# Varying a minibinder against a PadR-type regulator

The surface this binder covers is mostly helical, a stretch of leucine and isoleucine side chains interspersed with lysines and glutamates. It belongs to a Thermofilaceae protein containing the N-terminal domain of a PadR transcription regulator. The binder is a 64-residue chain with two helices.

Target sequence: MSVEPTQDKKMQTTREKIRVNTIVKLYTLILLAEGDKHGYELMRRLEQMIGVPVGPSQIYPFLKSLEKAGFLVSKEAGSRDKRVYSLTPQGLEFLKEVLENSLNVIQTAIKIIGREKVCLP

Starting binder: SESANMSPKTKAEFEKLLRRSQRALRELQRAVAKIEDPVSKKNLGAFARQVAKTLKAVKRILAQ

This is the structural model for those sequences.
Amino acid sequence: MSVEPTQDKKMQTTREKIRVNTIVKLYTLILLAEGDKHGYELMRRLEQMIGVPVGPSQIYPFLKSLEKAGFLVSKEAGSRDKRVYSLTPQGLEFLKEVLENSLNVIQTAIKIIGREKVCLP
Amino acid sequence: SESANMSPKTKAEFEKLLRRSQRALRELQRAVAKIEDPVSKKNLGAFARQVAKTLKAVKRILAQ
């Protein structure tokens, strides 16, 4: 038995932040798999896809973590706003793994539903 | 503007994975439609809708 927080407004904002961050991460990988992109182009494309603004504080920490993990590289083009981000072969393999895991989750859900059907009649 | 750009072969691999995921999603939606328990149906229905939204977004990016 769980009790939800009484501050409904803050809870809704927290849930939306978590959902947006998850979607931002997946879509950023897919956009980079499409081709090299500047950070501003990533933010613009992400906003179009998600329907809410995606700012530097949401994307650049993630890009930095991907670079440290070896999943992308960046090239300076004079200023931070003009850095070009490129997915490495390891980053592309990571994206394939993420998508395959998503498929496995779907297939597992189908199996669980089917098992409940068998067990419940 | 060249690097680990998605080659035609790589794009085909992701499109194949996307098609597999879309087929699995349709199967999931049919399974959810058969759920009798309202709470389970609502929760798993919401999951299926989130998956559908994500796969639609992936498809748009790949089709660009």
């Amino acid at each position: 038995m769980s009790v939800e927080p009484t501050q409904d407004k803050k809870m809704q904002t927290t849930r939306e932040k978590i959902r947006v961050n998850t979607i931002v991460k997946l879509y950023t990988l897919i956009l980079l798999a499409e081709g090299d992109k500047h950070g501003y182009e990533l933010m613009r494309r992400l906003e179009q896809m998600i329907g809410v603004p995606v700012g530097p504080s949401q994307i650049y920490p993630f890009l930095k973590s991907l670079e440290k993990a070896g999943f992308l590289v960046s090239k300076e083009a004079g200023s931070r706003d003009k850095r070009v981000y490129s997915l490495t072969p390891q980053g592309l393999e990571f994206l394939k793994e993420v998508l395959e895991n998503s498929l496995n989750v779907i297939q597992t859900a189908i199996k669980i539903i089917g098992r409940e059907k068998v067990c419940l009649p | 503007s060249e690097s680990a750009n998605m080659s035609p072969k790589t794009k085909a691999e992701f499109e194949k994975l996307l098609r597999r995921s879309q087929r699995a999603l349709r199967e999931l939606q049919r399974a959810v439609a058969k759920i009798e328990d309202p709470v389970s149906k609502k929760n798993l229905g919401a999951f299926a809708r989130q998956v559908a939204k994500t796969l639609k977004a992936v498809k748009r990016i790949l089709a660009q």

Every structure here is modeled, and every verdict on binding is a prediction drawn from the modeled interface rather than a measurement. Each design is made from the best one so far, the incumbent, and compared with it. Replacements always refer to the binder.

## S3R + A4H + K53S

In the binder's opening loop, Ser3 grazes target Asp36 and Ser86, while Ala4 rests on Leu87 and Thr88. Lys53, in helix 2, brushes target Tyr27.

Predicted affinity is essentially unchanged, and the starting design stays. Arg3 finds no steady partner, while His4 and Ser53 only skim target Ala33 and Tyr27, respectively. The original loop contacts appear dispensable.

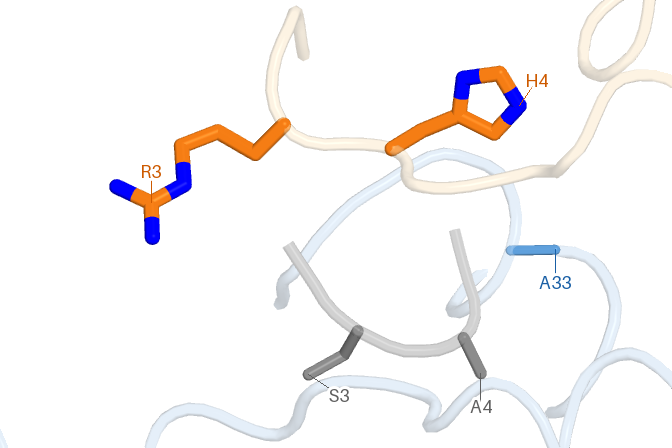
A4H and S3R near target Ala33, with the old binder laid onto the new pose; old side chains are gray, new ones orange and target residues blue. In every panel, a dashed line is a polar contact in that particular model; the text goes by what most predictions agree on, which may be fewer bonds.

## S21D

Binder Ser21, in helix 1, lightly touches target Leu103. The calculation strongly disfavors aspartate here and yields no reliable pose. A likely reason is the cost of stripping water from a charged group beside a hydrophobic surface.

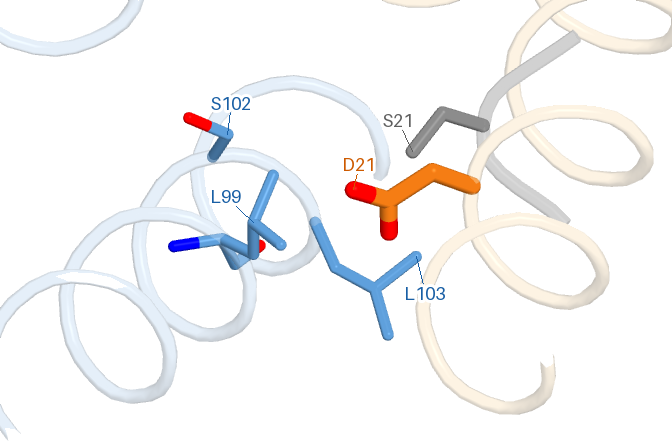
S21D beside target Leu99, Ser102 and Leu103.

## L25E + L28K + Q64R

On helix 1, Leu25 grazes target Ile106 and Leu28 lies against Ile106 and Ile110. The binder's terminal Gln64 meets target Glu34.

Predicted affinity decreases sharply, and the binder cannot be placed with confidence. Putting charges against isoleucines is the probable cause, although no replacement is tested separately.

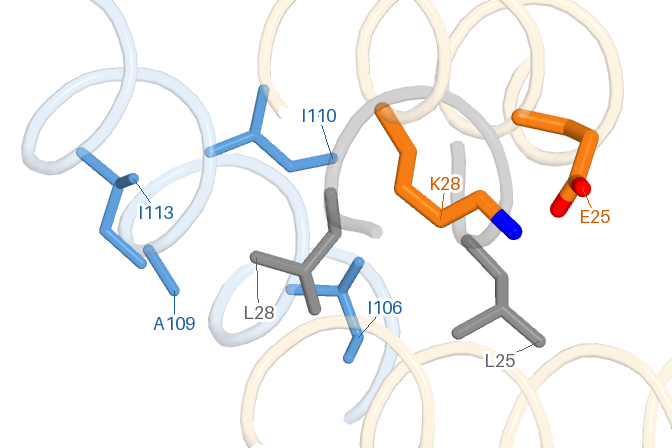
L28K and L25E with target Ile106, Ala109, Ile110 and Ile113.

## F47Y

Binder Phe47, in helix 2, sits against target Val105. Adding a hydroxyl to its ring is predicted to stabilize the complex greatly, and this design becomes the incumbent.

Tyr47 rests on target Ile106 instead. The ring may be better seated there, but that change of partner alone does not explain so large a gain.

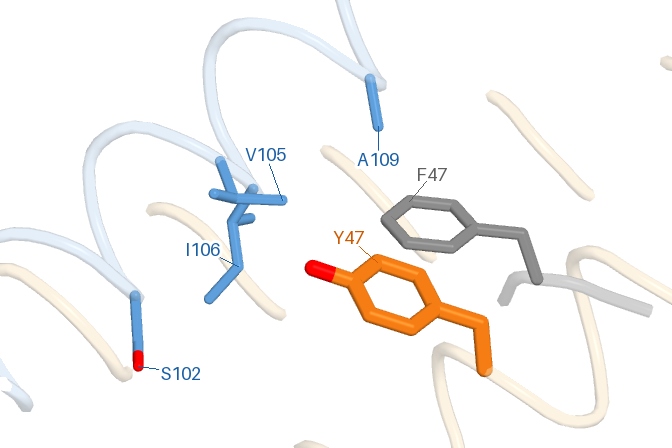
F47Y among target Ser102, Val105, Ile106 and Ala109.

## F14R + T54M

Phe14, in helix 1, nestles among target Leu92, Leu95, Lys96 and Leu99. Thr54, in helix 2, contacts target Leu26 and Tyr27 and hydrogen-bonds to the latter.

The pair is heavily disfavored by the calculation, with no dependable pose. Arginine plausibly clashes with the chemistry of a leucine-rich site, and methionine lacks threonine's hydroxyl. Either could contribute.

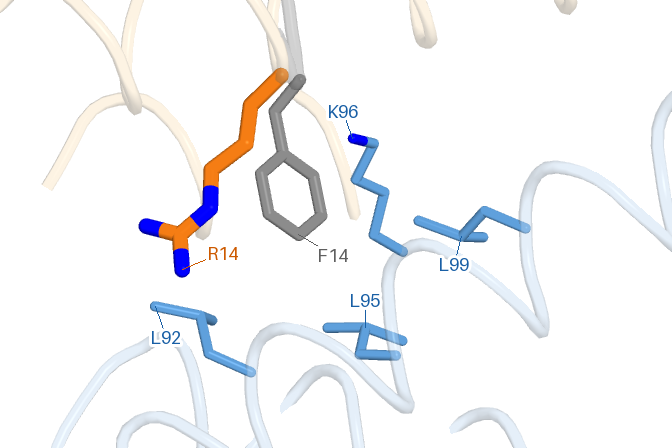
F14R laid onto the earlier design's pose, with target Leu92, Leu95, Lys96 and Leu99.

## S3D + A24T + V58L

Binder Ser3 skims target Ala33 and Glu34. Ala24, in helix 1, lightly touches target Leu103, Ile106, Gln107 and Ile110, and Val58, in helix 2, leans on target Ile30 and Leu99.

A large decrease in predicted affinity follows. Thr24 presses on Leu103, Ile106 and Gln107, hydrogen-bonding to the last, but Leu58 only grazes valine's partners and Asp3 has no lasting contact. The larger side chains may spoil the fit despite the added bond.

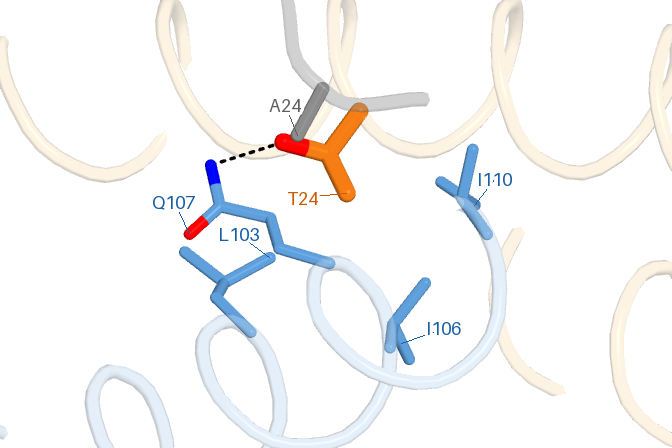
A24T facing target Leu103, Ile106, Gln107 and Ile110.

## E2G + L44F

Glu2, in the opening loop, has no steady partner, while Leu44, in helix 2, contacts target Ile113. Predicted affinity increases substantially, and both replacements join Tyr47 in the incumbent.

Phe44 spans target Ala109 and Ile113, and Gly2 brushes target Asp36. Binder Tyr47 now reaches Ala109 and hydrogen-bonds to the Ile106 backbone, while Ala24 settles against Ile106. Fuller packing around the new ring seems the likelier explanation, though its effect is not isolated.

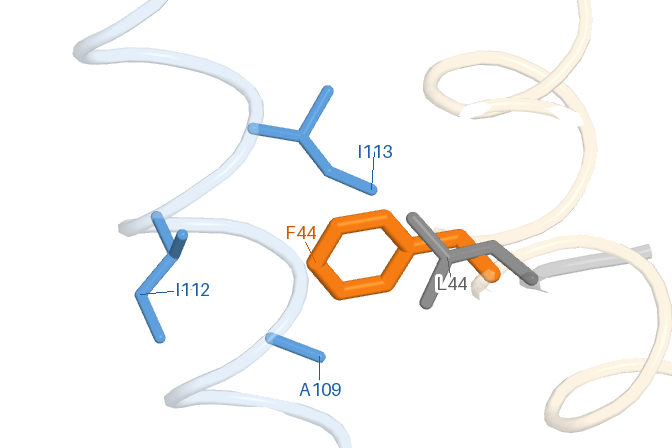
L44F with target Ala109, Ile112 and Ile113.

## R60L

Binder Arg60, late in helix 2, lies near another positive charge, target Arg45. The calculation has no clear preference between arginine and leucine, so the incumbent stands.

Leu60 makes no persistent contact, while binder Ile61 picks up target Ala33. Any repulsion at this position apparently costs little.

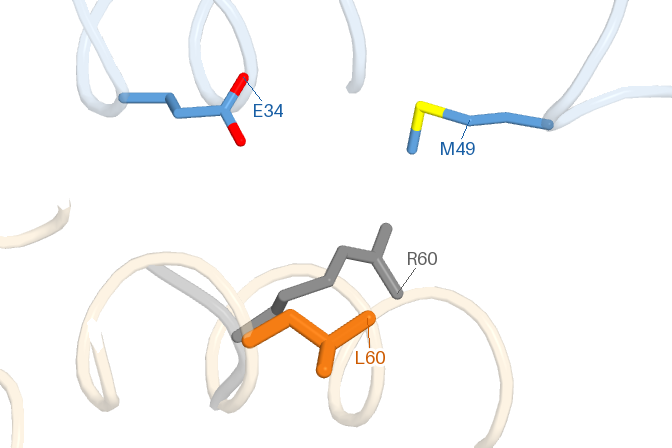
R60L near target Glu34 and Met49.

## I35E + E36I + F44Y

In the loop between the binder's helices, Ile35 rests on target Ile113 and Glu36 grazes Lys117. Phe44 covers target Ala109 and Ile113.

Predicted affinity holds about level, and none of these is kept. Glu35 and Tyr44 retain their predecessors' partners, while Ile36 has none. Position 44 seems to accept either aromatic ring, at least in this combination.

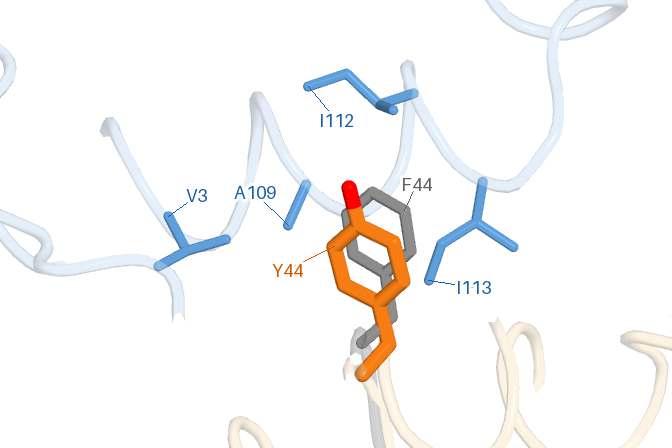
F44Y with target Val3, Ala109, Ile112 and Ile113.

## F14V + A31L

Both positions lie in helix 1, with Phe14 in the target's leucine cluster and Ala31 against target Ile113. The design is predicted to destabilize the complex severely.

Leu31 extends to target Ile110 and Leu120 as well as Ile113, but Val14 keeps only Leu99, and binder Leu17 loses that same partner. Valine is probably too small to replace the ring, although crowding by Leu31 cannot be excluded.

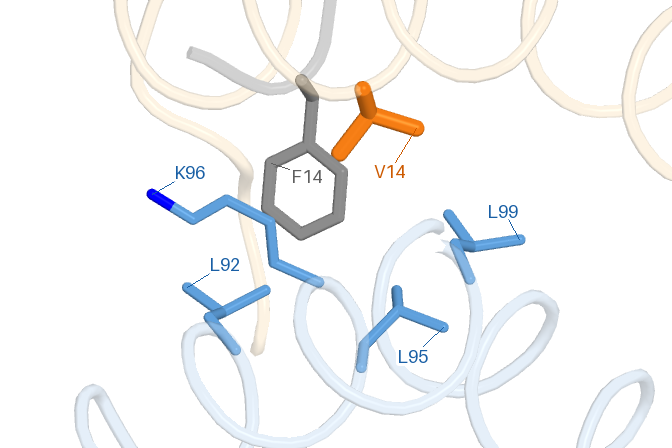
F14V among target Leu92, Leu95, Lys96 and Leu99.

## F14R

Here the only residue replaced is binder Phe14, whose ring contacts target Leu92, Leu95, Lys96 and Leu99. Predicted affinity decreases steeply, and no trustworthy pose emerges.

This replacement is therefore damaging without T54M. Presumably a positive charge is poorly accommodated among leucines and beside a lysine.

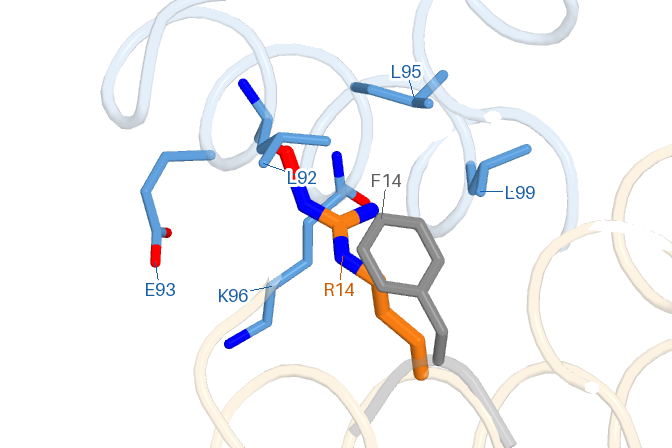
F14R with target Leu92, Glu93, Leu95, Lys96 and Leu99.

## Y47M

Binder Tyr47 lies on target Ile106 and Ala109 and hydrogen-bonds to the Ile106 backbone. Methionine is strongly disfavored by the calculation.

Met47 keeps both packing partners and adds target Val105, but the hydrogen bond is gone. Since phenylalanine also trails tyrosine, the site seems to reward a rigid ring bearing a hydroxyl over hydrophobic bulk alone.

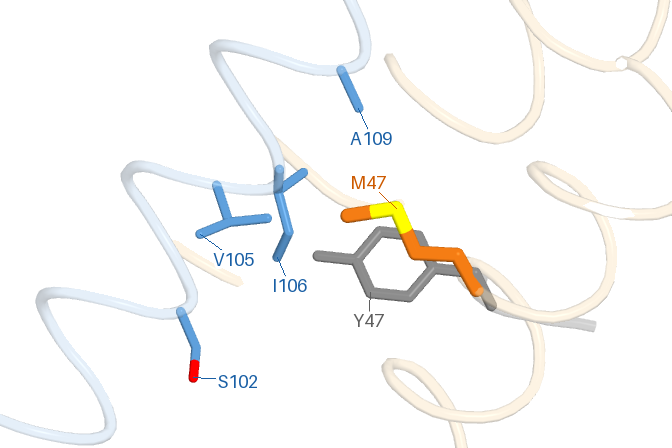
Y47M beside target Ser102, Val105, Ile106 and Ala109.

## Y47V + K53A + Q64K

Each original residue hydrogen-bonds to the target's backbone: Tyr47 at Ile106, Lys53 at Met49 and Gln64 at Glu34. Lys53 also lies along target Tyr27 and Met49.

The combination is predicted to destabilize the complex greatly. Val47 and Lys64 have no steady contacts, and Ala53 merely skims Tyr27. Losing the tyrosine may account for much of this, though the other losses could add to it.

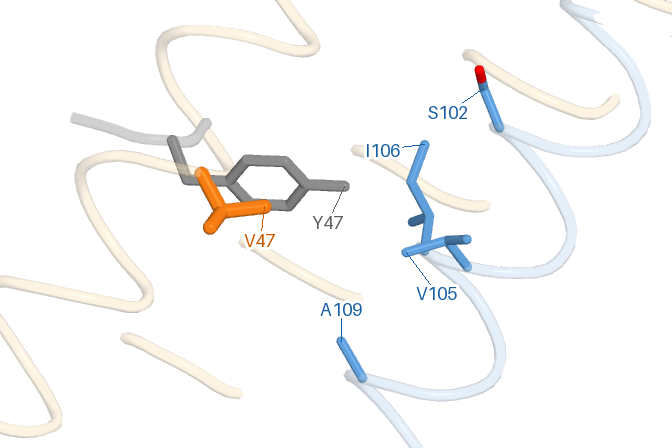
Y47V with target Ser102, Val105, Ile106 and Ala109.

## A4I + S21F

Binder Ala4 rests on target Leu87, and Ser21 brushes target Leu103. With both enlarged, predicted affinity decreases.

Ile4 reaches target Ala33, Leu87 and Leu92, and Phe21 meets Leu99, Leu103 and Ile106. Packing changes elsewhere too, with binder Ala24 leaving target Ile106 and binder Val58 leaving target Ile30. The added bulk may disturb how the helices sit, but the contacts give no clear answer.

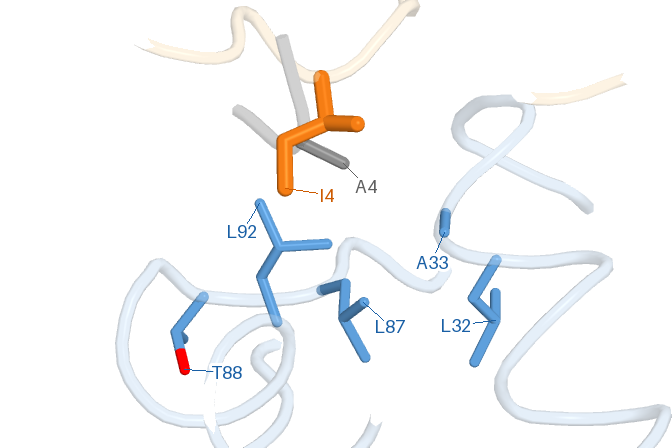
A4I near target Leu32, Ala33, Leu87, Thr88 and Leu92.

## F14D + A24V + K53R

Binder Phe14 occupies the leucine cluster, Ala24 touches target Ile106, and Lys53 engages target Tyr27 and Met49. The calculation disfavors this design.

The pose shifts. Asp14 forms a salt bridge with target Lys96, while binder Glu13 loses its own. Val24 contacts target Leu103, Ile106 and Gln107, and Arg53 only grazes lysine's partners. The new charge pair probably cannot repay the lost ring packing.

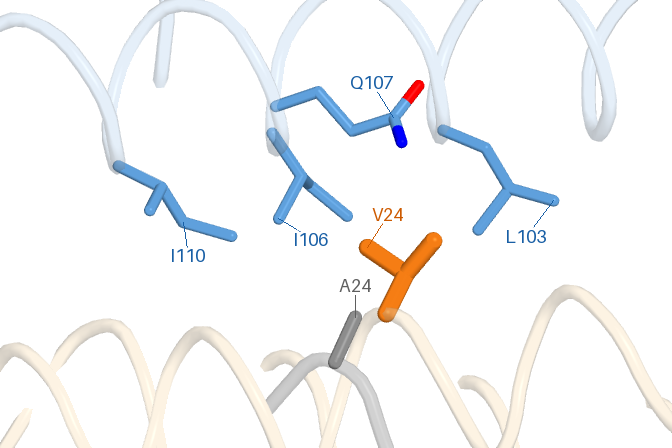
A24V facing target Leu103, Ile106, Gln107 and Ile110.

## D37S + K53M + I61M

Asp37, in the connecting loop, has no stable contact. On helix 2, Lys53 lies against target Tyr27 and Met49, bonding to the latter's backbone, and Ile61 meets target Glu34.

Predicted affinity increases, and all three replacements enter the incumbent. Met61 spreads over target Ile30, Ala33 and Glu34, Met53 keeps Tyr27, and Ser37 remains free. Binder Ser40 gains a hydrogen bond to target Glu116, and binder Ala57 reaches Ile30. Flexible methionines may mold well to this surface, though the credit cannot be divided.

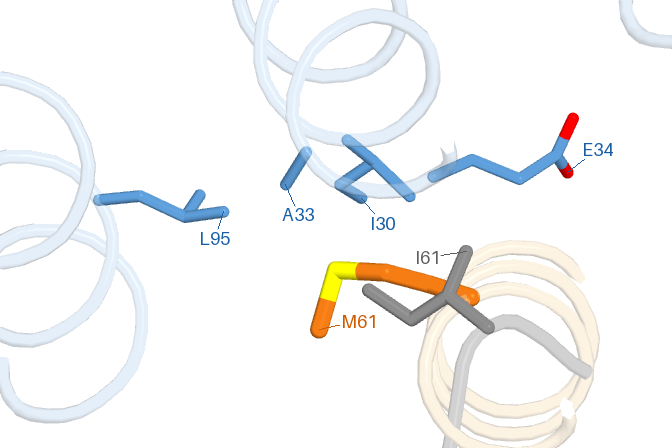
I61M with target Ile30, Ala33, Glu34 and Leu95.

## A31T + F44D

Binder Ala31 and Phe44 converge on target Ile113, with the ring also covering Ala109 and Ile112. Predicted affinity decreases drastically, leaving no credible pose.

A short, charged aspartate on this nonpolar patch is the likely culprit, but threonine may contribute.

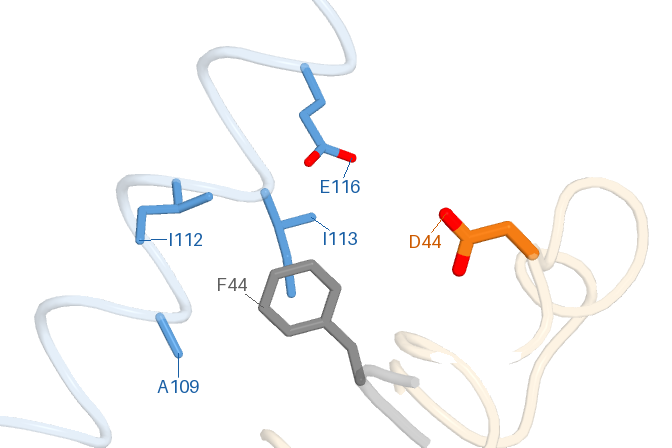
F44D laid onto the earlier design's pose, with target Ala109, Ile112, Ile113 and Glu116.

## S3A + E13D

Binder Ser3 hydrogen-bonds through its backbone to target Asp36. Glu13, in helix 1, forms a salt bridge with target Lys96 and sits near the like-charged Glu93.

The calculation finds little difference, so the incumbent remains. Ala3 makes a backbone-to-backbone hydrogen bond with target Ala33, and Asp13 preserves the salt bridge, suggesting that either acid serves.

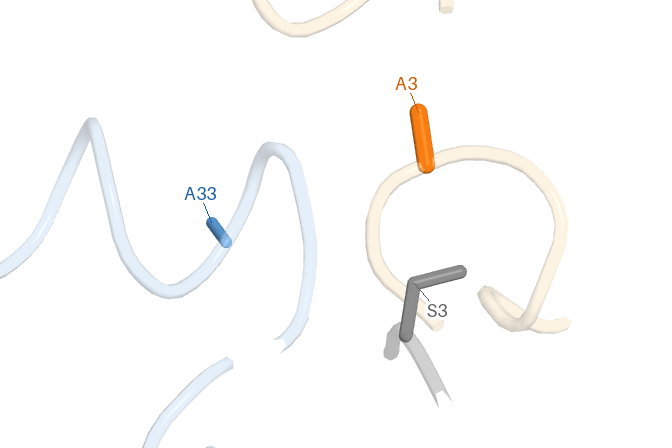
S3A near target Ala33, with the old binder laid onto the new pose.

## The final design

The best design of the series carries E2G + D37S + L44F + F47Y + K53M + I61M. Its interface is modeled with confidence, and its predicted affinity is far above that of the starting binder.

Final binder: SGSANMSPKTKAEFEKLLRRSQRALRELQRAVAKIESPVSKKNFGAYARQVAMTLKAVKRMLAQ

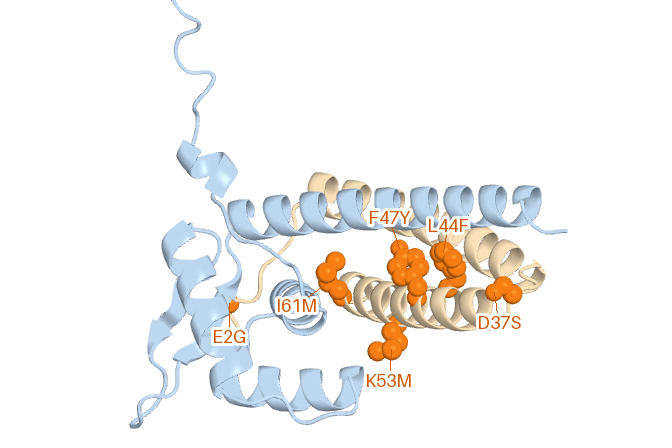
The whole final complex, with the target pale blue, the binder pale orange and side chains that differ from the start as orange spheres.

## What this target wants from a binder

The predictions favor aromatic side chains at binder positions 14, 44 and 47. Phe14 fills the site formed by target Leu92, Leu95, Lys96 and Leu99. Phenylalanine, or apparently tyrosine, at 44 covers target Ala109 and Ile113. At 47, tyrosine is the best residue tried, packing on target Ile106 and hydrogen-bonding to its backbone.

Around these, the favored designs keep Leu17 and Leu28 against the target's nonpolar helical face, with small residues at 21, 24 and 31. Methionines at 53 and 61, favored as part of a group, lie over target Tyr27 and Ile30. An acid at 13 pairs with target Lys96, while positions 3 and 60 seem permissive.

The predictions argue against charge at 14 and 21 and, on the evidence of combined replacements, at 25, 28 and 44. They also argue against giving up the aromatic rings, or adding bulk merely to touch more of the target, since several designs gain contacts and still lose predicted affinity.